Target, the bacterial cation tolerance protein CutA: MKYCCILSTVPGIKRARILAGLLISRRLAACVQILPGLESHYRWRGKKETSKEVLLLIKTQVSNYKRLEKTLLENHPYEVPEIICLPITKGSKAYLDWISKEVTAL
Starting binder, an antibody Fv with its heavy and light variable domains: VH: QVQLVQSGAEVRKPGASTKVSCKASGYTSDSLLFHWVRQAPGQGLEWMGIIRYDDGTTTYAQKLQGRVTMTRDTSTSTVYMELSSLRSEDTAVYYCARSVGAVYGYRNIFAYWGQGTLVTVSS VL: QSVLTQPSSVSGTPGQRVTISCSGSSSDDFENFGNWYQQLPGTAPKLLIYGTNKRPSGVPDRFSGSKSGTSASLAISGLQSEDEADYYCAAIGISNLYVVFGGGTKLTVL

The site on CutA combined several surfaces. One helix offered K14, R15 and I18, and another offered K70, L73, E74 and N75. Strands presented S40, Y42, W44, E49 and E53, while loops supplied P11, R45 and the stretch from H76 to V80. It was therefore a mixed surface: acidic patches, basic side chains on the helices, and exposed rings and prolines.

Binder residues carry the prefix H: (heavy chain) or L: (light chain), and residues without a prefix belong to CutA. Numbering runs sequentially along each chain. All structures and binding outcomes described here were computed, and none was measured.

In the starting model, the third heavy-chain loop (CDR-H3) did most of the work. H:Y104 lay against Y42, E53 and Y78, H:Y106 covered P11 and P77, and H:R107 gripped the H76–P77 turn. The light chain sat over the first helix, pairing L:D28 with K14 and L:E31 with R15. Each mutant below was built on the running best and compared with it.

The first mutant carried L:D28→N in CDR-L1 and L:S95→D in CDR-L3. The pair was computed to be neutral, so the running best stayed as it was. L:D28 had formed a salt bridge with K14; L:N28 replaced it with hydrogen bonds from both its side chain and its backbone. L:D95 only grazed I18. Polar bonding probably made up for the lost charge pair.

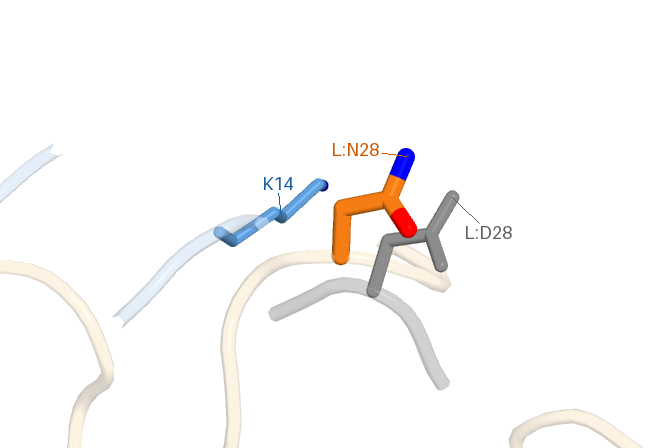
Close-up of L:D28→N beside K14, with the old side chain in gray, the new one in orange and the target in blue. These views use one predicted model apiece and draw its polar contacts as dashes; only those that persist from model to model count as bonds in the text.

Next came H:S99→E and H:R107→G, both in CDR-H3. Together they were computed to be strongly unfavorable and were dropped. H:S99 had hydrogen-bonded to E79, whereas H:E99 set a second negative charge beside it. H:G107 kept a backbone bond to P77 but lost the arginine's side-chain bond to the backbone of H76 and its packing on P77 and E79. Repulsion at E79 and the missing arginine were both plausible causes, and the pair could not separate them.

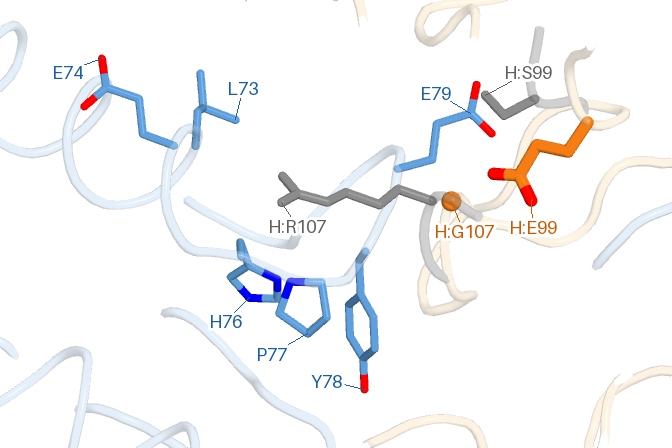
Close-up of H:S99→E and H:R107→G near L73, E74, H76, P77, Y78 and E79.

Another mutant joined H:Y106→I in CDR-H3 to L:I94→W in CDR-L3. This combination was computed to be unfavorable, and the running best was kept. H:Y106 had packed on P11 and P77; H:I106 touched P77 and Y78 but let go of P11. L:W94 kept its predecessor's contacts with K14 and R15 and added packing on R15. The loss of an aromatic ring over the prolines may have mattered more than the extra bulk on the light chain.

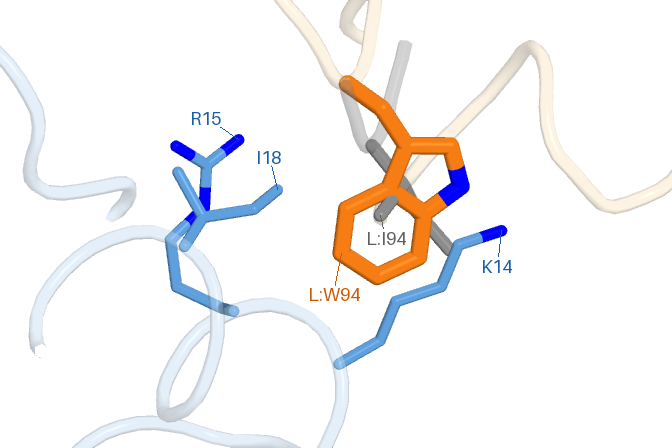
Close-up of L:I94→W near K14, R15 and I18.

Two neighbors at the tip of CDR-H3 then changed, H:Y104→R and H:G105→K. The pair was computed to be favorable and became the running best. H:Y104 had packed on Y42, E53 and Y78 and hydrogen-bonded to E82. H:R104 kept the packing on those three and gained a salt bridge with E53. H:G105 had offered only a backbone bond to E79; H:K105 kept it, packed on W44 and paired with E49. Positive charge probably suited this acidic patch, although L:K54 lost its own salt bridge with E49.

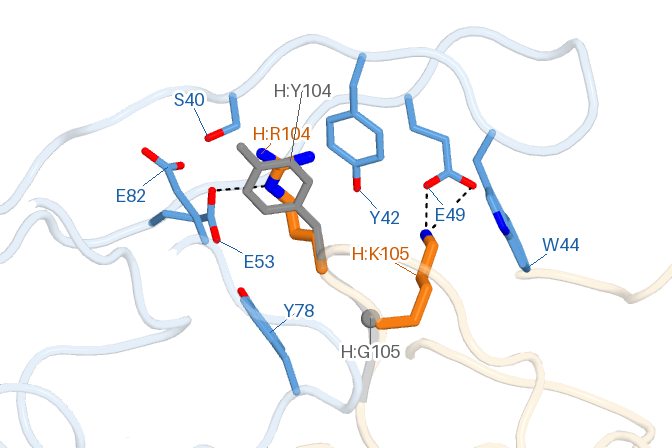
Close-up of H:Y104→R and H:G105→K near S40, Y42, W44, E49, E53, Y78 and E82.

H:S99→R and H:R104→E followed. They were computed to be strongly unfavorable, leaving the running best in place. H:R99 did form a salt bridge with E79, yet H:E104 gave up the packing on Y42, E53 and Y78 and merely brushed W44. H:K105 swung from E49 to E53. A negative charge at 104, close to acidic residues, was the likelier problem, since the new pairing at 99 had not rescued the mutant.

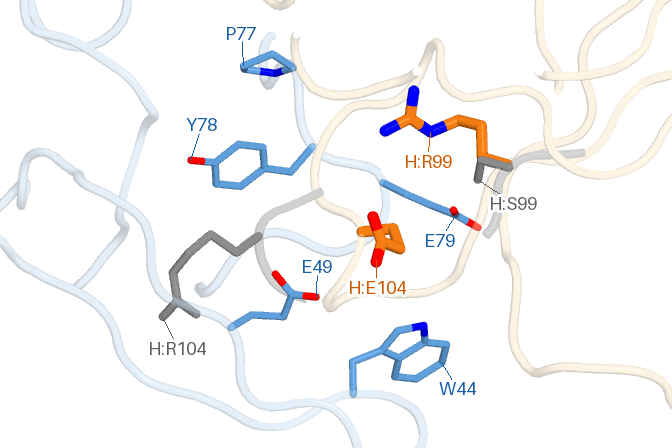
Close-up of H:S99→R and H:R104→E near W44, E49, P77, Y78 and E79, with the old binder laid onto the new pose.

In the same loop, H:S99→G was combined with H:V103→P. The two replacements were computed to be favorable and were carried forward. H:G99 gave up the serine's hydrogen bond and was left with only slight contact with E79, while H:P103 still packed on V80 as the valine had. Elsewhere, H:R52 in CDR-H2 came to rest on L73, but H:R104 lost its salt bridge with E53. These contacts do not clearly explain the gain.

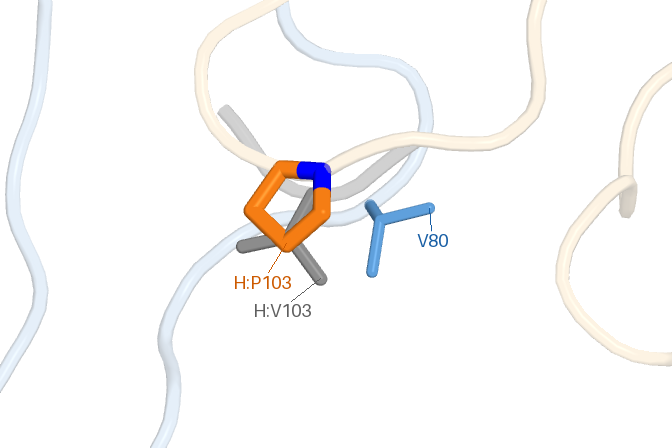
Close-up of H:V103→P near V80.

The following mutant paired H:S31→G in CDR-H1 with L:I92→L in CDR-L3. It was computed to be favorable, and both replacements joined the running best. Position 31 made only marginal contact with the target before and after. L:L92, however, packed on P77, which L:I92 had hardly reached, and H:R107 regained its packing on E79. Greasy contact with the proline was a reasonable explanation, though the two replacements were never separated.

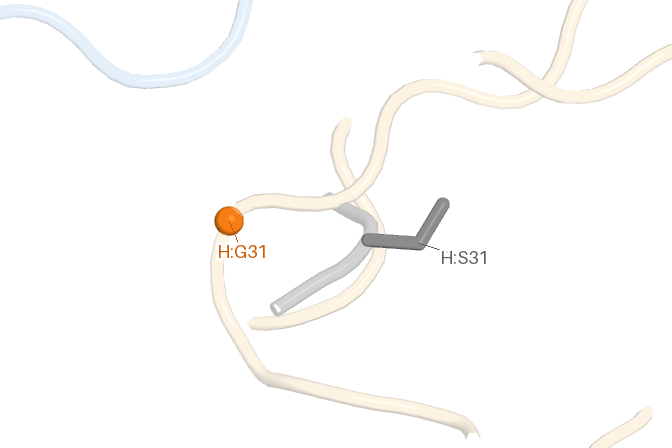
Close-up of H:S31→G with the old binder laid onto the new pose; no target residue lies close enough to be drawn.

H:R104→G and H:Y106→F were tried together in CDR-H3. The result was computed to be unfavorable, and neither was kept. H:G104 formed a backbone bond with V80 but had no side chain to cover Y42, E53 and Y78. H:F106 still packed on P11 and P77 and also reached Y78. The emptied space at 104 was the more visible loss.

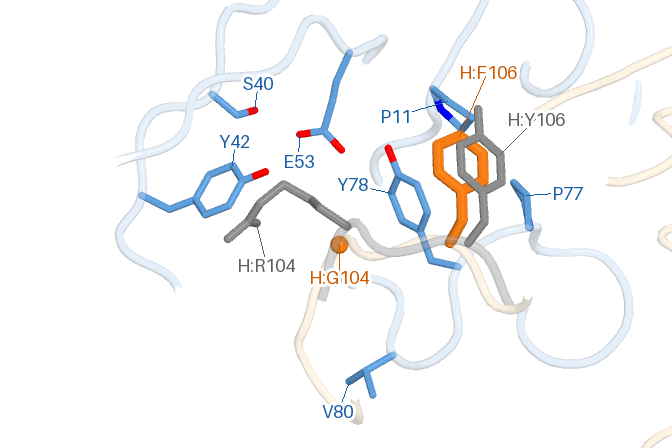
Close-up of H:R104→G and H:Y106→F near P11, S40, Y42, E53, P77, Y78 and V80.

H:R52→I in CDR-H2 came with H:Y106→L in CDR-H3. This mutant was computed to be strongly unfavorable and was set aside. The side chain of H:R52 had hydrogen-bonded to the backbone of L73 while packing on it; H:I52 scarcely met that residue. H:L106 held P77 and Y78 but lost P11. An aliphatic side chain cannot hydrogen-bond, which probably hurt at 52, with the lost ring at 106 a possible second cost.

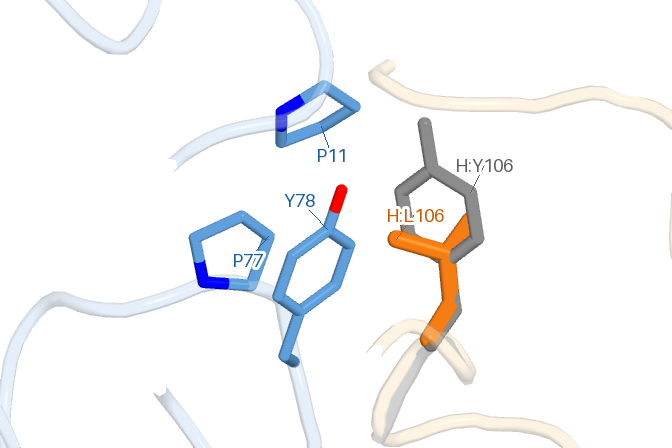
Close-up of H:Y106→L near P11, P77 and Y78.

Attention moved to CDR-L3 with L:G93→S and L:L97→F. The pair was computed to be unfavorable, so the running best stood. L:F97 kept the leucine's contacts with R15, N75, H76 and P77 and added E74, while L:S93 lost a faint touch on R15. Across the interface, H:R52 and H:R107 both lost hydrogen bonds to the backbone of L73. The larger ring may have shifted the fit elsewhere.

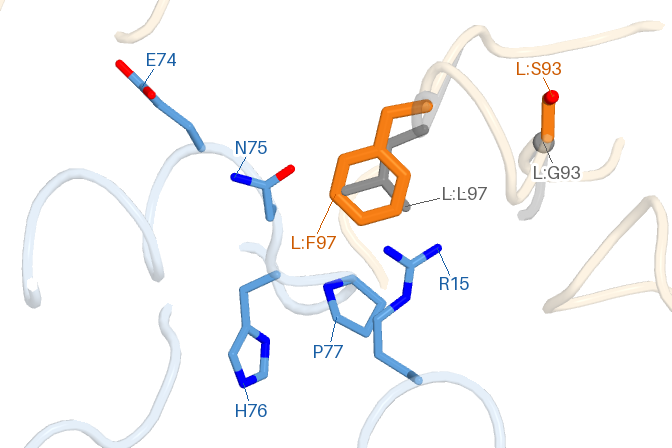
Close-up of L:G93→S and L:L97→F near R15, E74, N75, H76 and P77.

H:T57→R in CDR-H2 was joined by H:G101→F in CDR-H3. Both were rejected, since the mutant was computed to be unfavorable. H:R57 formed a salt bridge with E74, which H:T57 had only packed on, but it also sat close to the like-charged K70. H:F101 packed on V80 while losing the glycine's backbone bond to E79, and H:V100 lost a similar bond. Bulk at 101 may have disturbed the loop.

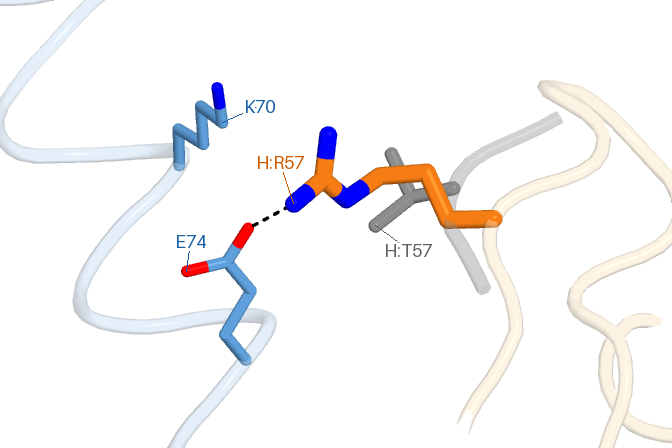
Close-up of H:T57→R near K70 and E74.

Two arginines were replaced at once by H:R52→K and H:R107→V. The outcome was computed to be strongly unfavorable, and both arginines stayed. H:K52 still packed on L73 but no longer bonded to its backbone. H:V107 kept the backbone bond to P77 and packed on P77 and Y78, yet lost the side-chain bonds to the backbones of L73 and H76. The loss of polar reach was the likely reason.

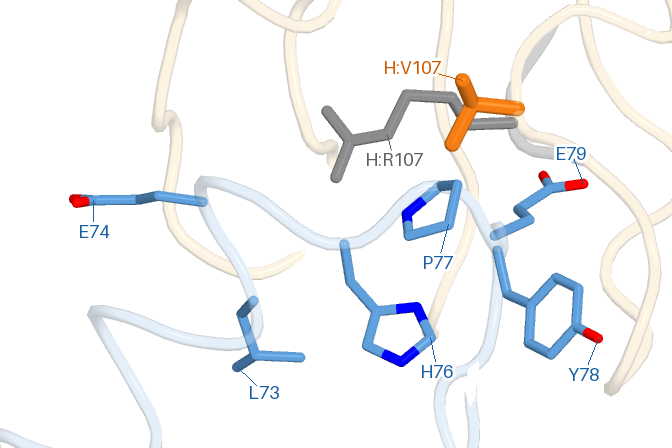
Close-up of H:R107→V near L73, E74, H76, P77, Y78 and E79.

H:A102→F in CDR-H3 and L:E31→I in CDR-L1 formed the next mutant. It was computed to be unfavorable and was not adopted. H:F102 extended the alanine's packing on W44 to Y42. L:I31 still packed on P77 but lost the salt bridge with R15. Giving up the charge opposite R15 probably outweighed the added aromatic contact.

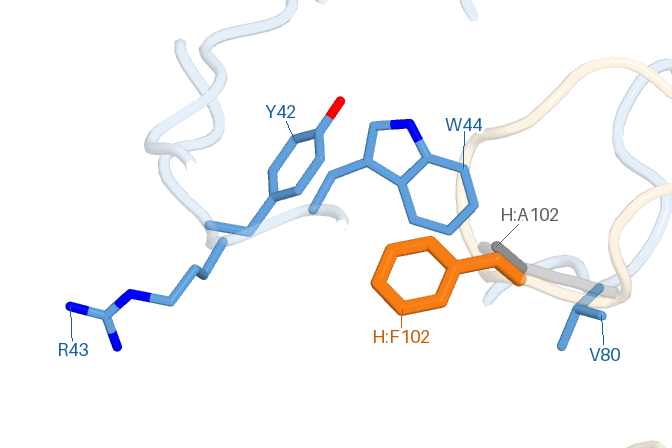
Close-up of H:A102→F near Y42, R43, W44 and V80.

H:Y53→P in CDR-H2 and H:R104→H in CDR-H3 were then tested together. They were computed to be neutral, and the running best was left unchanged. Position 53 made no steady contact with the target either way. H:H104 kept its packing on Y42 and lost that on E53 and Y78, but it hydrogen-bonded to E53. That polar link may have offset the smaller contact area.

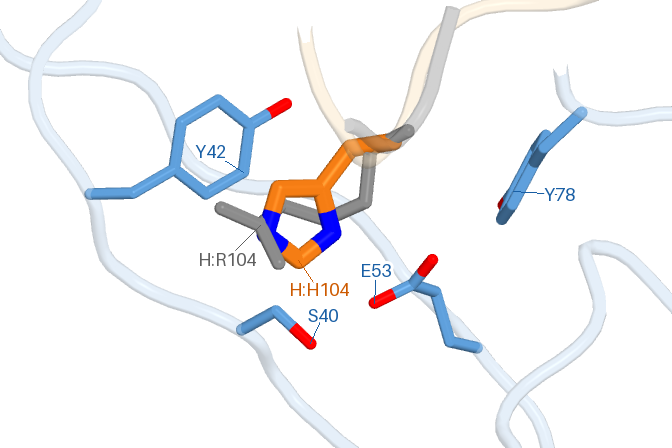
Close-up of H:R104→H near S40, Y42, E53 and Y78.

A further mutant held H:L33→W in CDR-H1 and H:R104→L in CDR-H3. This pair was computed to be unfavorable, so it was not kept. H:W33 retained its place on E79 and added packing on L73 and a side-chain bond to the backbone of E79. H:L104 packed on the same three residues as the arginine, but without its charge. H:R52 lost its bond to the backbone of L73. Uncharged leucine beside E53 was one possible cost.

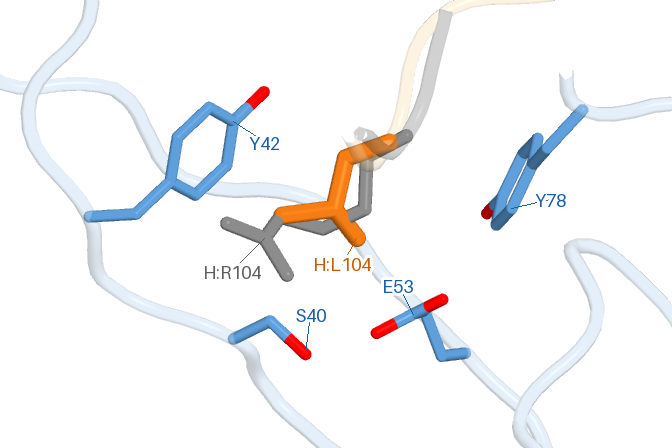
Close-up of H:R104→L near S40, Y42, E53 and Y78.

H:K105→F in CDR-H3 appeared with L:E31→D in CDR-L1. The mutant was computed to be unfavorable, and the running best held. H:F105 kept the packing on W44 and the backbone bond to E79 but lost the salt bridge with E49. L:D31, one carbon shorter, still paired with R15 and touched P77, though it no longer packed on R15. The missing positive charge near E49 was the clearest loss.

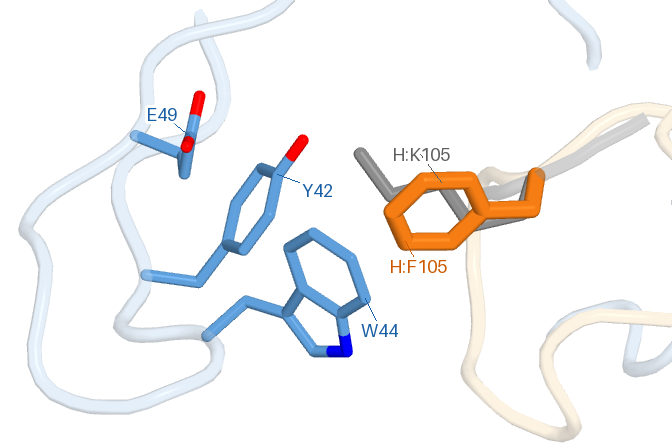
Close-up of H:K105→F near Y42, W44 and E49.

H:L32→R in CDR-H1 was combined with H:G99→H in CDR-H3. The two were computed to be strongly unfavorable and were discarded. H:R32 made only light contact with E79 and V80. H:H99 gained a hydrogen bond and packing on E79, but H:V100 lost its backbone bond to that residue and H:P103 lost its packing on V80. The larger side chain at 99 may have displaced its neighbors.

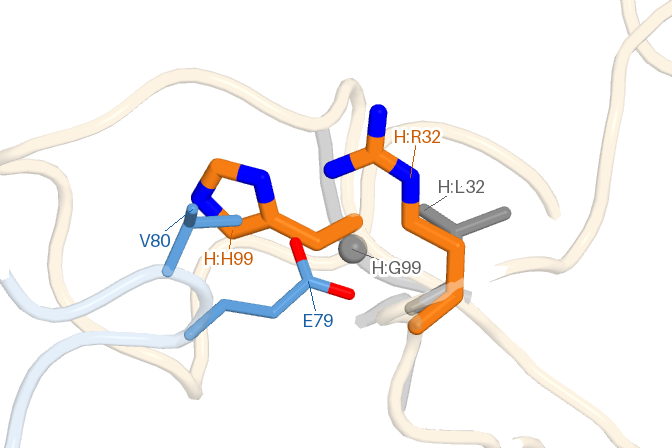
Close-up of H:L32→R and H:G99→H near E79 and V80.

The best design overall carried H:S31→G, H:S99→G, H:V103→P, H:Y104→R, H:G105→K and L:I92→L, and was computed to be strongly favorable relative to the start.

Final binder: VH: QVQLVQSGAEVRKPGASTKVSCKASGYTSDGLLFHWVRQAPGQGLEWMGIIRYDDGTTTYAQKLQGRVTMTRDTSTSTVYMELSSLRSEDTAVYYCARGVGAPRKYRNIFAYWGQGTLVTVSS VL: QSVLTQPSSVSGTPGQRVTISCSGSSSDDFENFGNWYQQLPGTAPKLLIYGTNKRPSGVPDRFSGSKSGTSASLAISGLQSEDEADYYCAALGISNLYVVFGGGTKLTVL

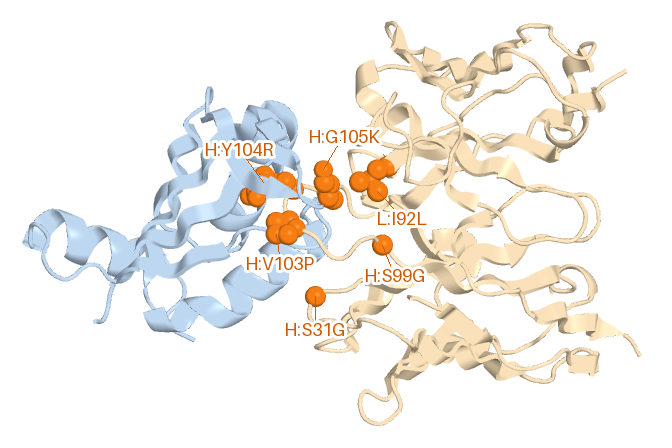
The whole final complex, with CutA in pale blue, the binder in pale orange and the side chains that differ from the start as orange spheres.

For this site, the predictions favored a CDR-H3 that met the acidic strands with positive charge. H:K105 answered E49 while resting on W44. At 104, arginine did well over Y42, E53 and Y78 and histidine held even, while glutamate, glycine and leucine all appeared in weaker predicted mutants. H:R52 and H:R107 reached the backbone around L73 and H76, and every mutant that replaced either was predicted to be much worse, although always alongside a second replacement.

Around the prolines, tyrosine at H:106 was the safest choice: isoleucine, leucine and phenylalanine all came in unfavorable pairs. L:L92 suited P77. On the light chain, an acid at L:31 faced R15, and glutamate was favored over the two alternatives tried, while L:28 tolerated either aspartate or asparagine beside K14.

The predictions advised against large side chains at H:99, where glutamate, arginine and histidine all fell in strongly unfavorable mutants even when they gained contacts with E79. Bulky rings at H:101, H:102 and L:97 also came with losses. Because the replacements were tested in pairs, these remain leanings rather than proofs. The broader lesson was that added contacts did not guarantee a better prediction: keeping the arginine anchors and matching charge mattered more consistently than filling space.